# Designing a minibinder against a DNA polymerase beta domain protein

The target is the DNA polymerase, beta domain protein region, from the TACK group.

Target sequence: MGELRRLAQELGAVVYLFGSYARGDFVLDSDVDIVVVSKRFEGVGYLDRVAAVRALLPPDIGFDVIALTPGEFEERLGSSFYKEISKYWIKIEP

Starting binder sequence: SNFSLEELAKGVYDAIMKLDASDEPVKAVEEAKSKAEREGNTTNIRVFSAALSAAKDGDKIEALSIISNAFLKLFGNNLEKFMEFARRQ

Structure prediction before any mutation:
């Protein structure tokens, strides 16, 4: 949790934790599922977004990252995937 | 047939760059998958098949996420090795 808050602060981002870590049913080797929403991704190539996020995370933990601009995030909120995860996700703000 | 880490990584890197720049994401992922099929690269076929499904649903960013996360896993989630490879391209 502290690492995700630092990530949010450093990127001016909102971080949404979902999947097994948010539900509390993870196993030892589970990847941590996150959506990272930041204006700083505007005009930034997708691989560079992922690199920026991963540079601020512990290297020894597996993360599955979805890196979005606020506009991209808003466009996706109506999808079945985001409707489902928004029921239980943990929102982490700067 | 076996592929080196360099060969696997190059194929995935090129697909990410082309997909990210593309206004036709389904076509970009189809081309990457077809190349992997011609090479017999079963690892990359699996990744691109998953990404193609997302692209066909109209979600370019989901397709990019699938391929990018698979790419980092080729390097054992080691960001330094991943960035070193990317700089050489």
């Amino acid at each position: 949790m502290g690492e995700l808050r630092r990530l949010a602060q450093e990127l001016g981002a909102v971080v949404y934790l979902f999947g097994s870590y948010a539900r509390g049913d993870f196993v030892l080797d589970s990847d941590v599922d996150i959506v990272v929403v930041s204006k700083r991704f505007e005009g930034v190539g997708y691989l560079d977004r992922v690199a920026a996020v991963r540079a601020l995370l512990p290297p020894d933990i597996g993360f599955d990252v979805i890196a979005l601009t606020p506009g991209e995030f808003e466009e996706r909120l109506g999808s079945s995937f985001y409707k489902e995860i928004s029921k239980y996700w943990i929102k982490i703000e700067p | 047939s076996n592929f080196s880490l360099e060969e696997l990584a190059k194929g995935v890197y090129d697909a990410i760059m082309k997909l990210d720049a593309s206004d036709e994401p389904v076509k970009a992922v189809e081309e990457a998958k077809s190349k992997a099929e011609r090479e017999g690269n079963t690892t990359n076929i699996r990744v691109f098949s998953a990404a193609l499904s997302a692209a066909k649903d109209g979600d370019k960013i989901e397709a990019l996420s699938i391929i990018s996360n698979a790419f980092l896993k080729l390097f054992g989630n080691n960001l330094e090795k991943f960035m070193e490879f990317a700089r050489r391209q």

All structures and binding outcomes here come from computational prediction, and none has been measured.

## Candidate 1

The starting binder, our first baseline, receives D59Q, S68W and L79S. Its loop residue Asp59 forms a salt bridge with target Arg76, Ser68 in helix 4 touches target Tyr46, and Leu79 in helix 5 rests against target Ala51, Arg54 and Ala55.

The combination is expected to hurt badly, and the baseline stays. The binder can no longer be placed reliably. Crowding by tryptophan, a lost charge pair or lost nonpolar contact could each contribute.

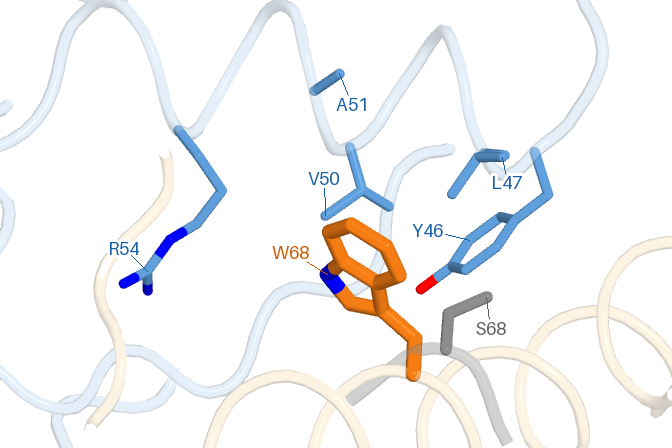
Binder mutation S68W, with the old side chain gray, the new one orange, and target Tyr46, Leu47, Val50, Ala51 and Arg54 blue. The close-ups each come from a single predicted structure, whose polar contacts are dashed; only those that persist from model to model count as bonds in the text.

## Candidate 2

Next come Y13F, D20S and N77Y. In binder helix 1, Tyr13 touches target Leu47, while Asp20 lies against target Tyr46 and hydrogen-bonds to its backbone. The binder's loop residue Asn77 grazes target Arg54, Pro59 and Gly62.

These mutations are expected to hurt and are dropped. Phe13 keeps its contact, and Tyr77 meets target Arg54, Gly62 and Phe63 and hydrogen-bonds to Asp64. Ser20 has no stable partner, a loss that may outweigh those gains.

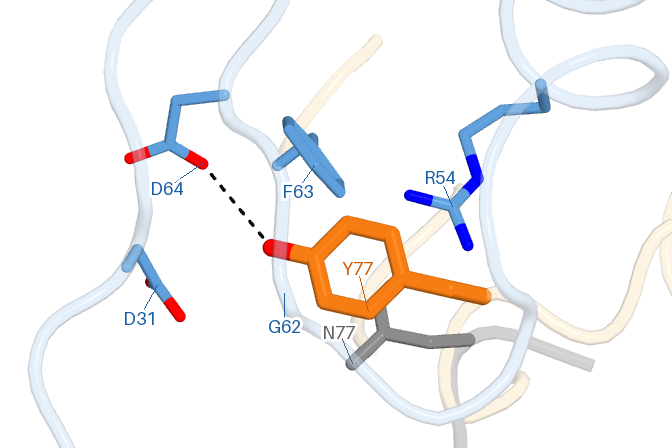
N77Y beside target Asp31, Arg54, Gly62, Phe63 and Asp64.

## Candidate 3

L64F changes a helix 4 leucine lying against target Tyr46, and L79V shortens the side chain facing target Ala51, Arg54 and Ala55.

The pair is expected to hurt, so the baseline holds. With no dependable bound structure, contacts cannot tell us which mutation is responsible.

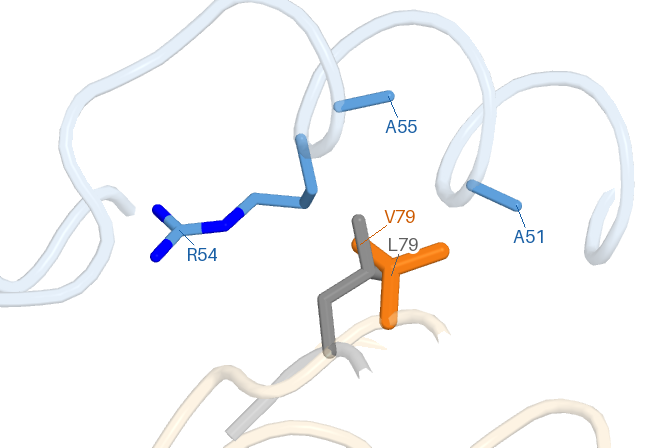
L79V with target Ala51, Arg54 and Ala55.

## Candidate 4

N69D adds a negative charge to helix 4, where binder Asn69 touches target Asp64 and hydrogen-bonds to the backbone of target Val65.

It is expected to make little difference and is not kept. Asp69 forms a salt bridge with target Arg54 but sits near the negative Asp64, which loses its bridge to binder Lys73. The gain and the costs plausibly cancel.

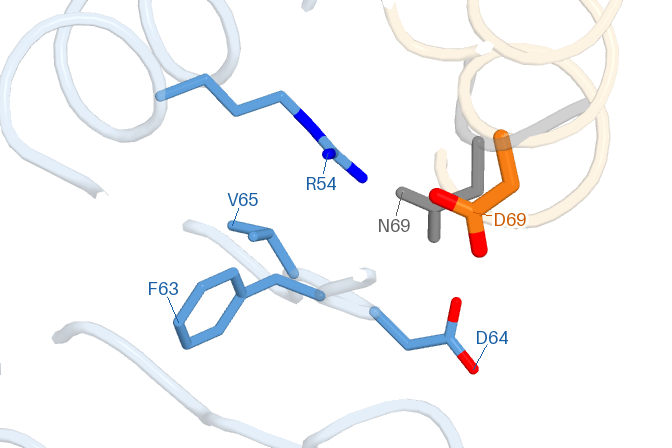
N69D among target Arg54, Phe63, Asp64 and Val65.

## Candidate 5

K73R exchanges one positive side chain for another in helix 4. Binder Lys73 pairs with target Asp31 and Asp64.

Predicted binding is essentially unchanged, and lysine stays. Arg73 bridges only to Asp64, suggesting that the Asp31 pairing is not critical.

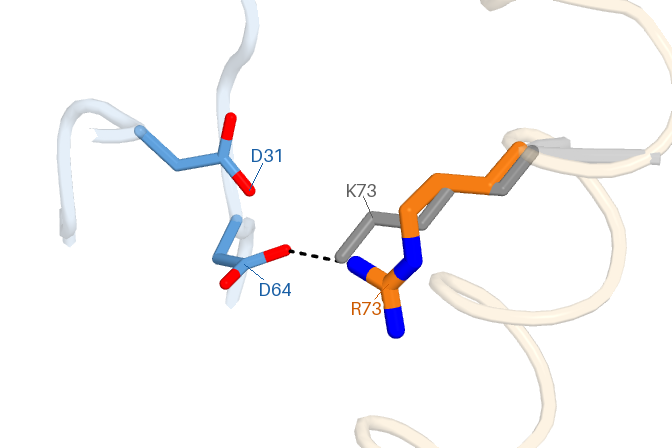
K73R facing target Asp31 and Asp64.

## Candidate 6

Now L79V comes alone, replacing the leucine that touches target Ala51, Arg54 and Ala55.

This is expected to help greatly, and it becomes the baseline. Val79 retains Arg54 and Ala55. Binder Leu72 gains target Val50 and binder Asn77 settles against Arg54, although binder Phe82 leaves target Leu47. A shorter side chain may let its neighbors seat better. The result also points to L64F as the liability in candidate 3.

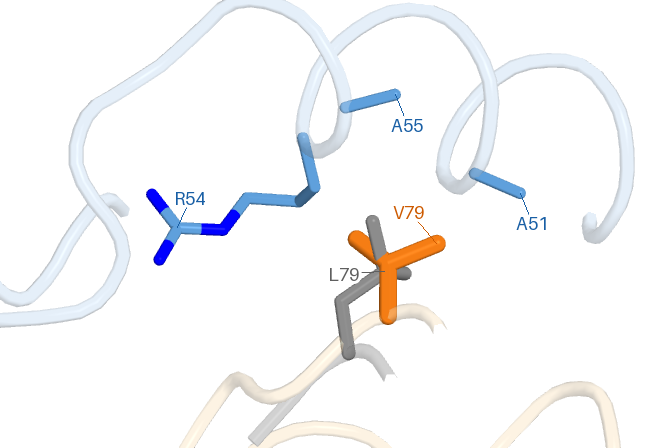
L79V near target Ala51, Arg54 and Ala55.

## Candidate 7

L64K, N69W and K73Y all fall in helix 4. Binder Leu64 contacts target Tyr46, Asn69 meets target Asp64 and the Val65 backbone, and Lys73 pairs with target Asp31 and Asp64.

Together they are expected to hurt severely, and none is kept. No reliable binding arrangement emerges. Possible causes include a charge in a nonpolar contact and bulky rings displacing polar partners.

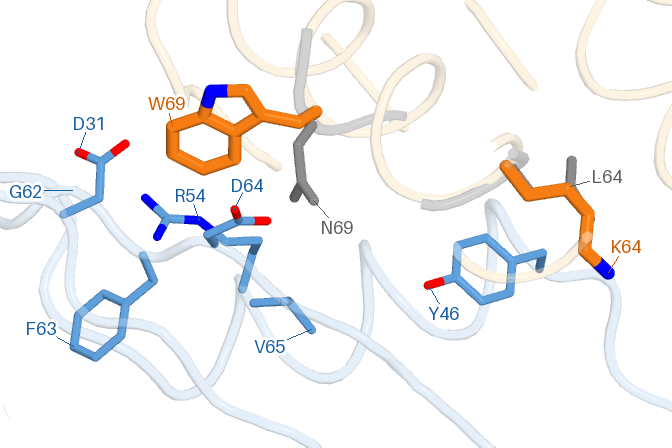
N69W and L64K with target residues including Tyr46, Arg54, Asp64 and Val65.

## Candidate 8

S65F and S68G replace two helix 4 serines. Binder Ser65 hydrogen-bonds to the backbone of target Val65, and Ser68 touches target Tyr46.

The change is expected to hurt considerably, leaving the baseline in place. Phe65 contacts target Val65 and Ile66 but lacks a hydroxyl for the hydrogen bond. Gly68 hardly reaches Tyr46, and binder Ile61 loses it too. A looser fit around that tyrosine is one likely cause; glycine may also destabilize the helix.

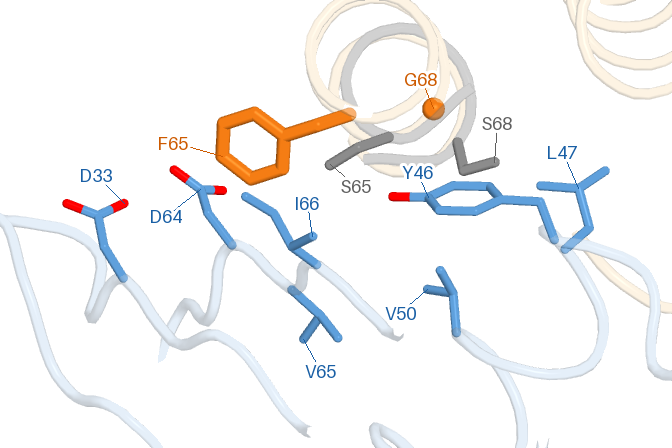
S65F and S68G with target residues including Tyr46, Val65 and Ile66.

## Candidate 9

N69D returns with N77D. Binder Asn69 engages target Asp64 and the Val65 backbone, while Asn77 leans on target Arg54.

This pairing is expected to hurt greatly and is discarded. Asp69 sits near Asp64, now without a compensating salt bridge, and Asp77 makes no lasting contact. Since N69D was neutral on the earlier baseline, N77D or the combined negative charge is the likelier cause.

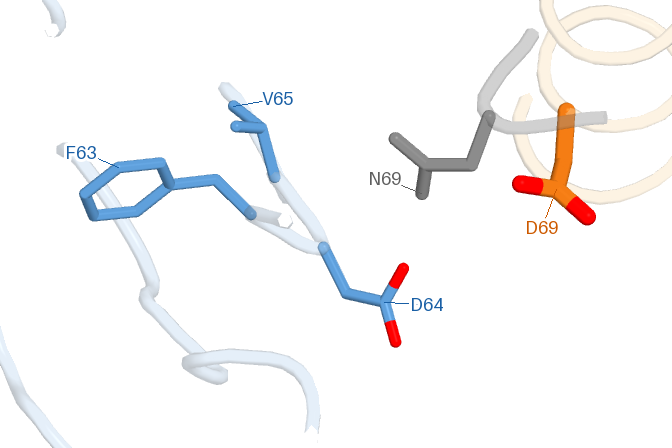
N69D next to target Phe63, Asp64 and Val65.

## Candidate 10

S68L puts a larger, nonpolar side chain where binder Ser68 meets target Tyr46.

On its own, it is expected to hurt badly, so serine remains. Leu68 reaches target Tyr46, Leu47 and Val50, but binder Ile16 and Phe71 lose Leu47, and binder Asp20 no longer rests against Tyr46. Leucine seems to win its contacts by pushing its neighbors off theirs.

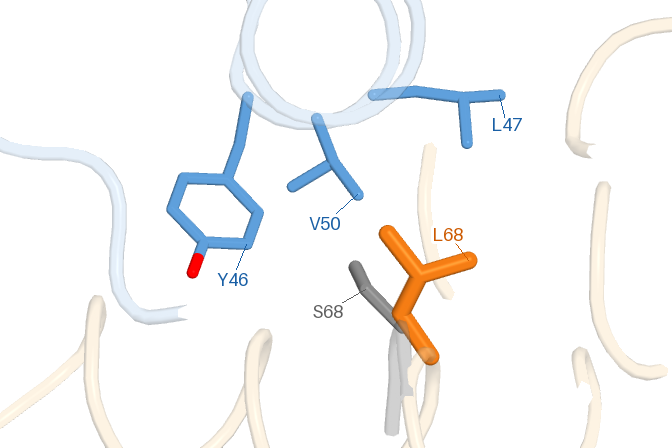
S68L against target Tyr46, Leu47 and Val50.

## Candidate 11

V79P places proline early in helix 5, where binder Val79 touches target Arg54 and Ala55.

The mutation is expected to help and is carried forward. Pro79 touches only Ala55. Binder Ser68 gains target Val50, and binder Ser65 moves its hydrogen bond from target Val65 to Tyr46. Proline is often tolerated near the start of a helix, and its compact ring may let helix 4 settle differently.

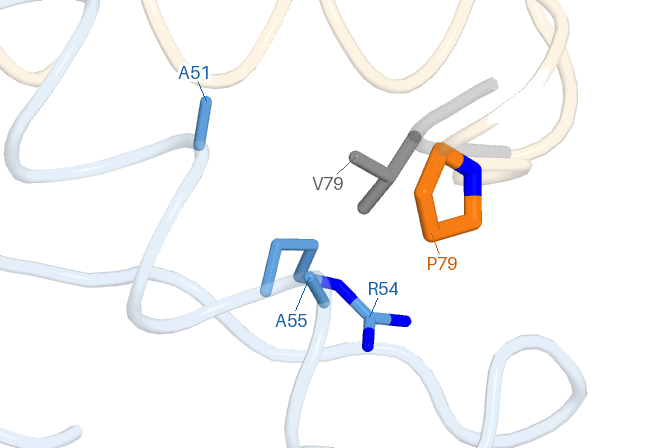
V79P beside target Ala51, Arg54 and Ala55.

## Candidate 12

M17F alters a helix 1 contact with target Leu47, and F82E alters a helix 5 contact with target Ala51.

The two are expected to hurt substantially, and neither is adopted. Phe17 still touches Leu47, but Glu82 finds no steady partner, and binder Asp20 and Ser65 each lose an interaction with target Tyr46. Glutamate may suit this nonpolar patch poorly, though the added ring could also disturb the fit.

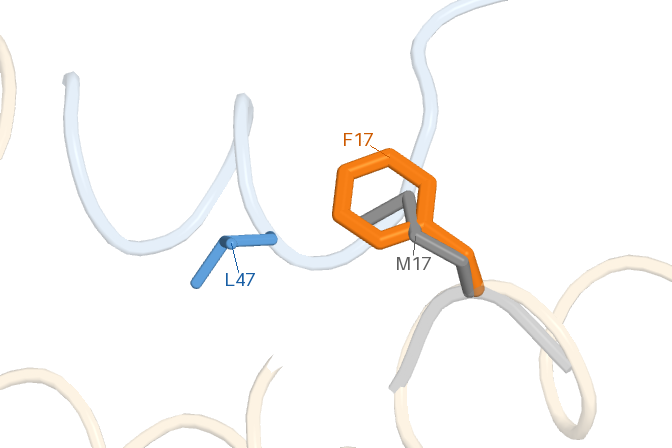
M17F with target Leu47.

## Candidate 13

E62L and S68T both sit in helix 4. Binder Glu62 only brushes target Ile66, while Ser68 touches target Tyr46 and Val50.

Expected to help, this pair gives the new baseline. Leu62 reaches target Phe81, and Thr68 keeps both of serine's partners. Leucine probably adds useful hydrophobic contact, and threonine's extra methyl may fit where leucine did not, but their contributions cannot be separated.

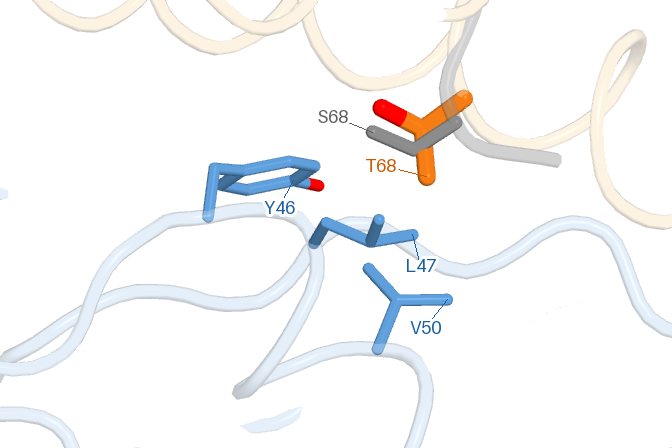
S68T alongside target Tyr46, Leu47 and Val50.

## Candidate 14

This candidate combines L62E, S65A and K73R. Binder Leu62 touches target Phe81, Ser65 touches target Tyr46 and Ile66, and Lys73 pairs with target Asp31 and Asp64.

The set is expected to hurt, and the baseline stands. Glu62 loses Phe81, Ala65 only skims the target, and Arg73 keeps just Asp64. Because K73R was neutral earlier, thinner packing at binder positions 62 and 65 is the more plausible explanation.

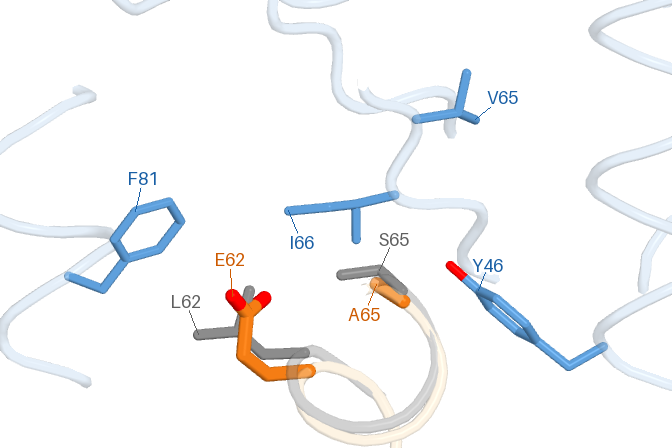
S65A and L62E with target Tyr46, Val65, Ile66 and Phe81.

## Candidate 15

L64Y introduces an aromatic ring where binder Leu64 lies against target Tyr46.

This single mutation is expected to hurt severely and is set aside. Tyr64 still touches Tyr46, but binder Asp20 loses both its packing and its hydrogen bond there. As candidate 3 also suggested, an aromatic ring appears too bulky for this position.

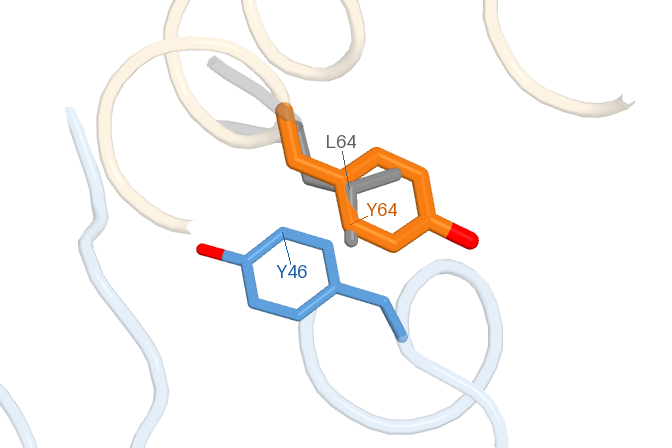
L64Y next to target Tyr46.

## Candidate 16

D20I and N69K replace binder residues that hydrogen-bond to the target backbone, at Tyr46 and Val65 respectively. Asn69 also touches target Asp64.

They are expected to hurt a great deal, so both are dropped. Ile20 scarcely reaches Tyr46. Lys69 touches Asp64 and bridges to target Asp31, while binder Lys73 loses its bridge to Asp64. The new charge pair apparently cannot replace the lost backbone bonds.

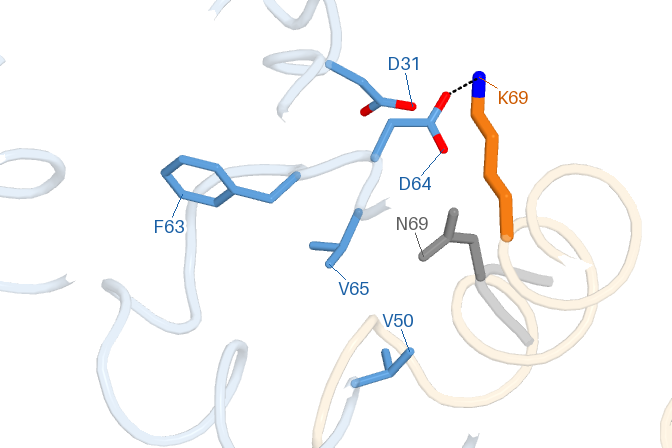
N69K among target Asp31, Val50, Phe63, Asp64 and Val65.

## Candidate 17

D20F comes with K60Y. Binder Asp20 holds target Tyr46 through packing and a backbone hydrogen bond, and Lys60 in helix 4 grazes target Arg76.

This is expected to hurt greatly, and the baseline is retained. Phe20 contacts target Tyr46, Glu72 and Leu77 and makes a backbone hydrogen bond with Arg76, while Tyr60 stays peripheral. The binder shifts, and its Asp59 and Ile61 both lose Arg76. The ring at position 20 may force that shift.

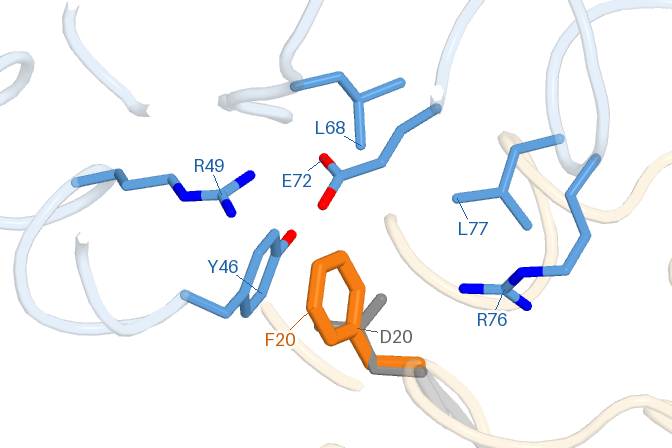
D20F, with the old binder laid onto the new pose, near target Tyr46, Arg49, Leu68, Glu72, Arg76 and Leu77.

## Candidate 18

Here the mutations are L72F, P79V and F82A. Binder Leu72 in helix 4 touches target Val50 and Arg54. In helix 5, Pro79 touches target Arg54, and Phe82 touches target Ala51 and Arg54.

The trio is expected to help and is kept. Phe72 spans target Leu47, Val50, Ala51 and Arg54, Val79 meets Ala51 and Arg54, and Ala82 has no stable contact. Binder Asn69 and Asn77 gain hydrogen bonds to Arg54. Removing one ring may make room for the other, although no mutation is isolated here.

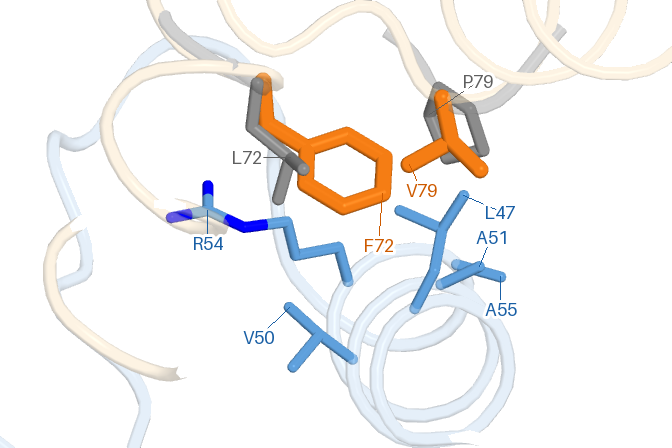
L72F and P79V with target Leu47, Val50, Ala51, Arg54 and Ala55.

## The resulting design

Candidate 18 is the best overall, with predicted binding far better than the start. It carries E62L, S68T, L72F, L79V and F82A.

Final binder sequence: SNFSLEELAKGVYDAIMKLDASDEPVKAVEEAKSKAEREGNTTNIRVFSAALSAAKDGDKILALSIITNAFFKLFGNNVEKAMEFARRQ

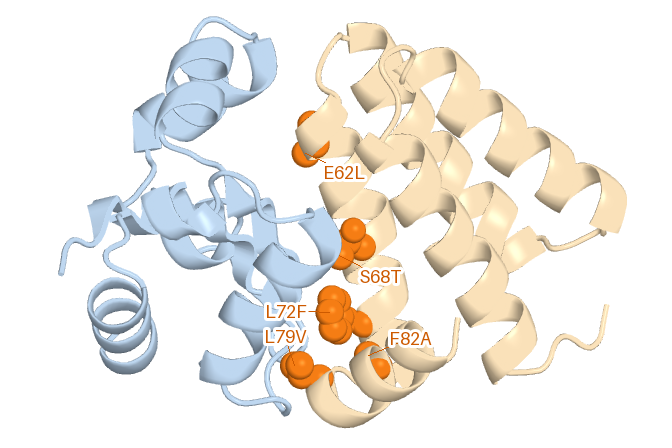
The final complex, with the target pale blue, the binder pale orange, and side chains that differ from the start as orange spheres.

## What this target wants from a binder

The predictions favor a close, largely nonpolar fit around target Tyr46, Leu47, Val50 and Ala51. Binder Ile61, Leu64, Ser65 and Thr68 surround Tyr46, while binder Tyr13, Ile16, Met17, Phe71, Phe72 and Met83 cover Leu47. Size matters: binder position 64 favors leucine, 68 serine or threonine, and 79 a compact valine or proline. Binder Leu62 against target Phe81, and Phe72 paired with Ala82, are supported only in combinations.

Around this patch, the favored designs keep their polar contacts. Binder Asp20 and Asn69 hydrogen-bond to the target backbone, Asn69 and Asn77 engage target Arg54, Asp59 pairs with target Arg76, and lysine or arginine at 73 faces target Asp64.

The predictions argue against aromatic rings at binder position 64 and large side chains at 68. Less directly, they disfavor replacing Asp20, adding bulk at 65 or 69, putting acids at both 69 and 77, and placing glutamate at 82. Throughout, a new contact is worth having only if it outweighs what the neighboring residues give up.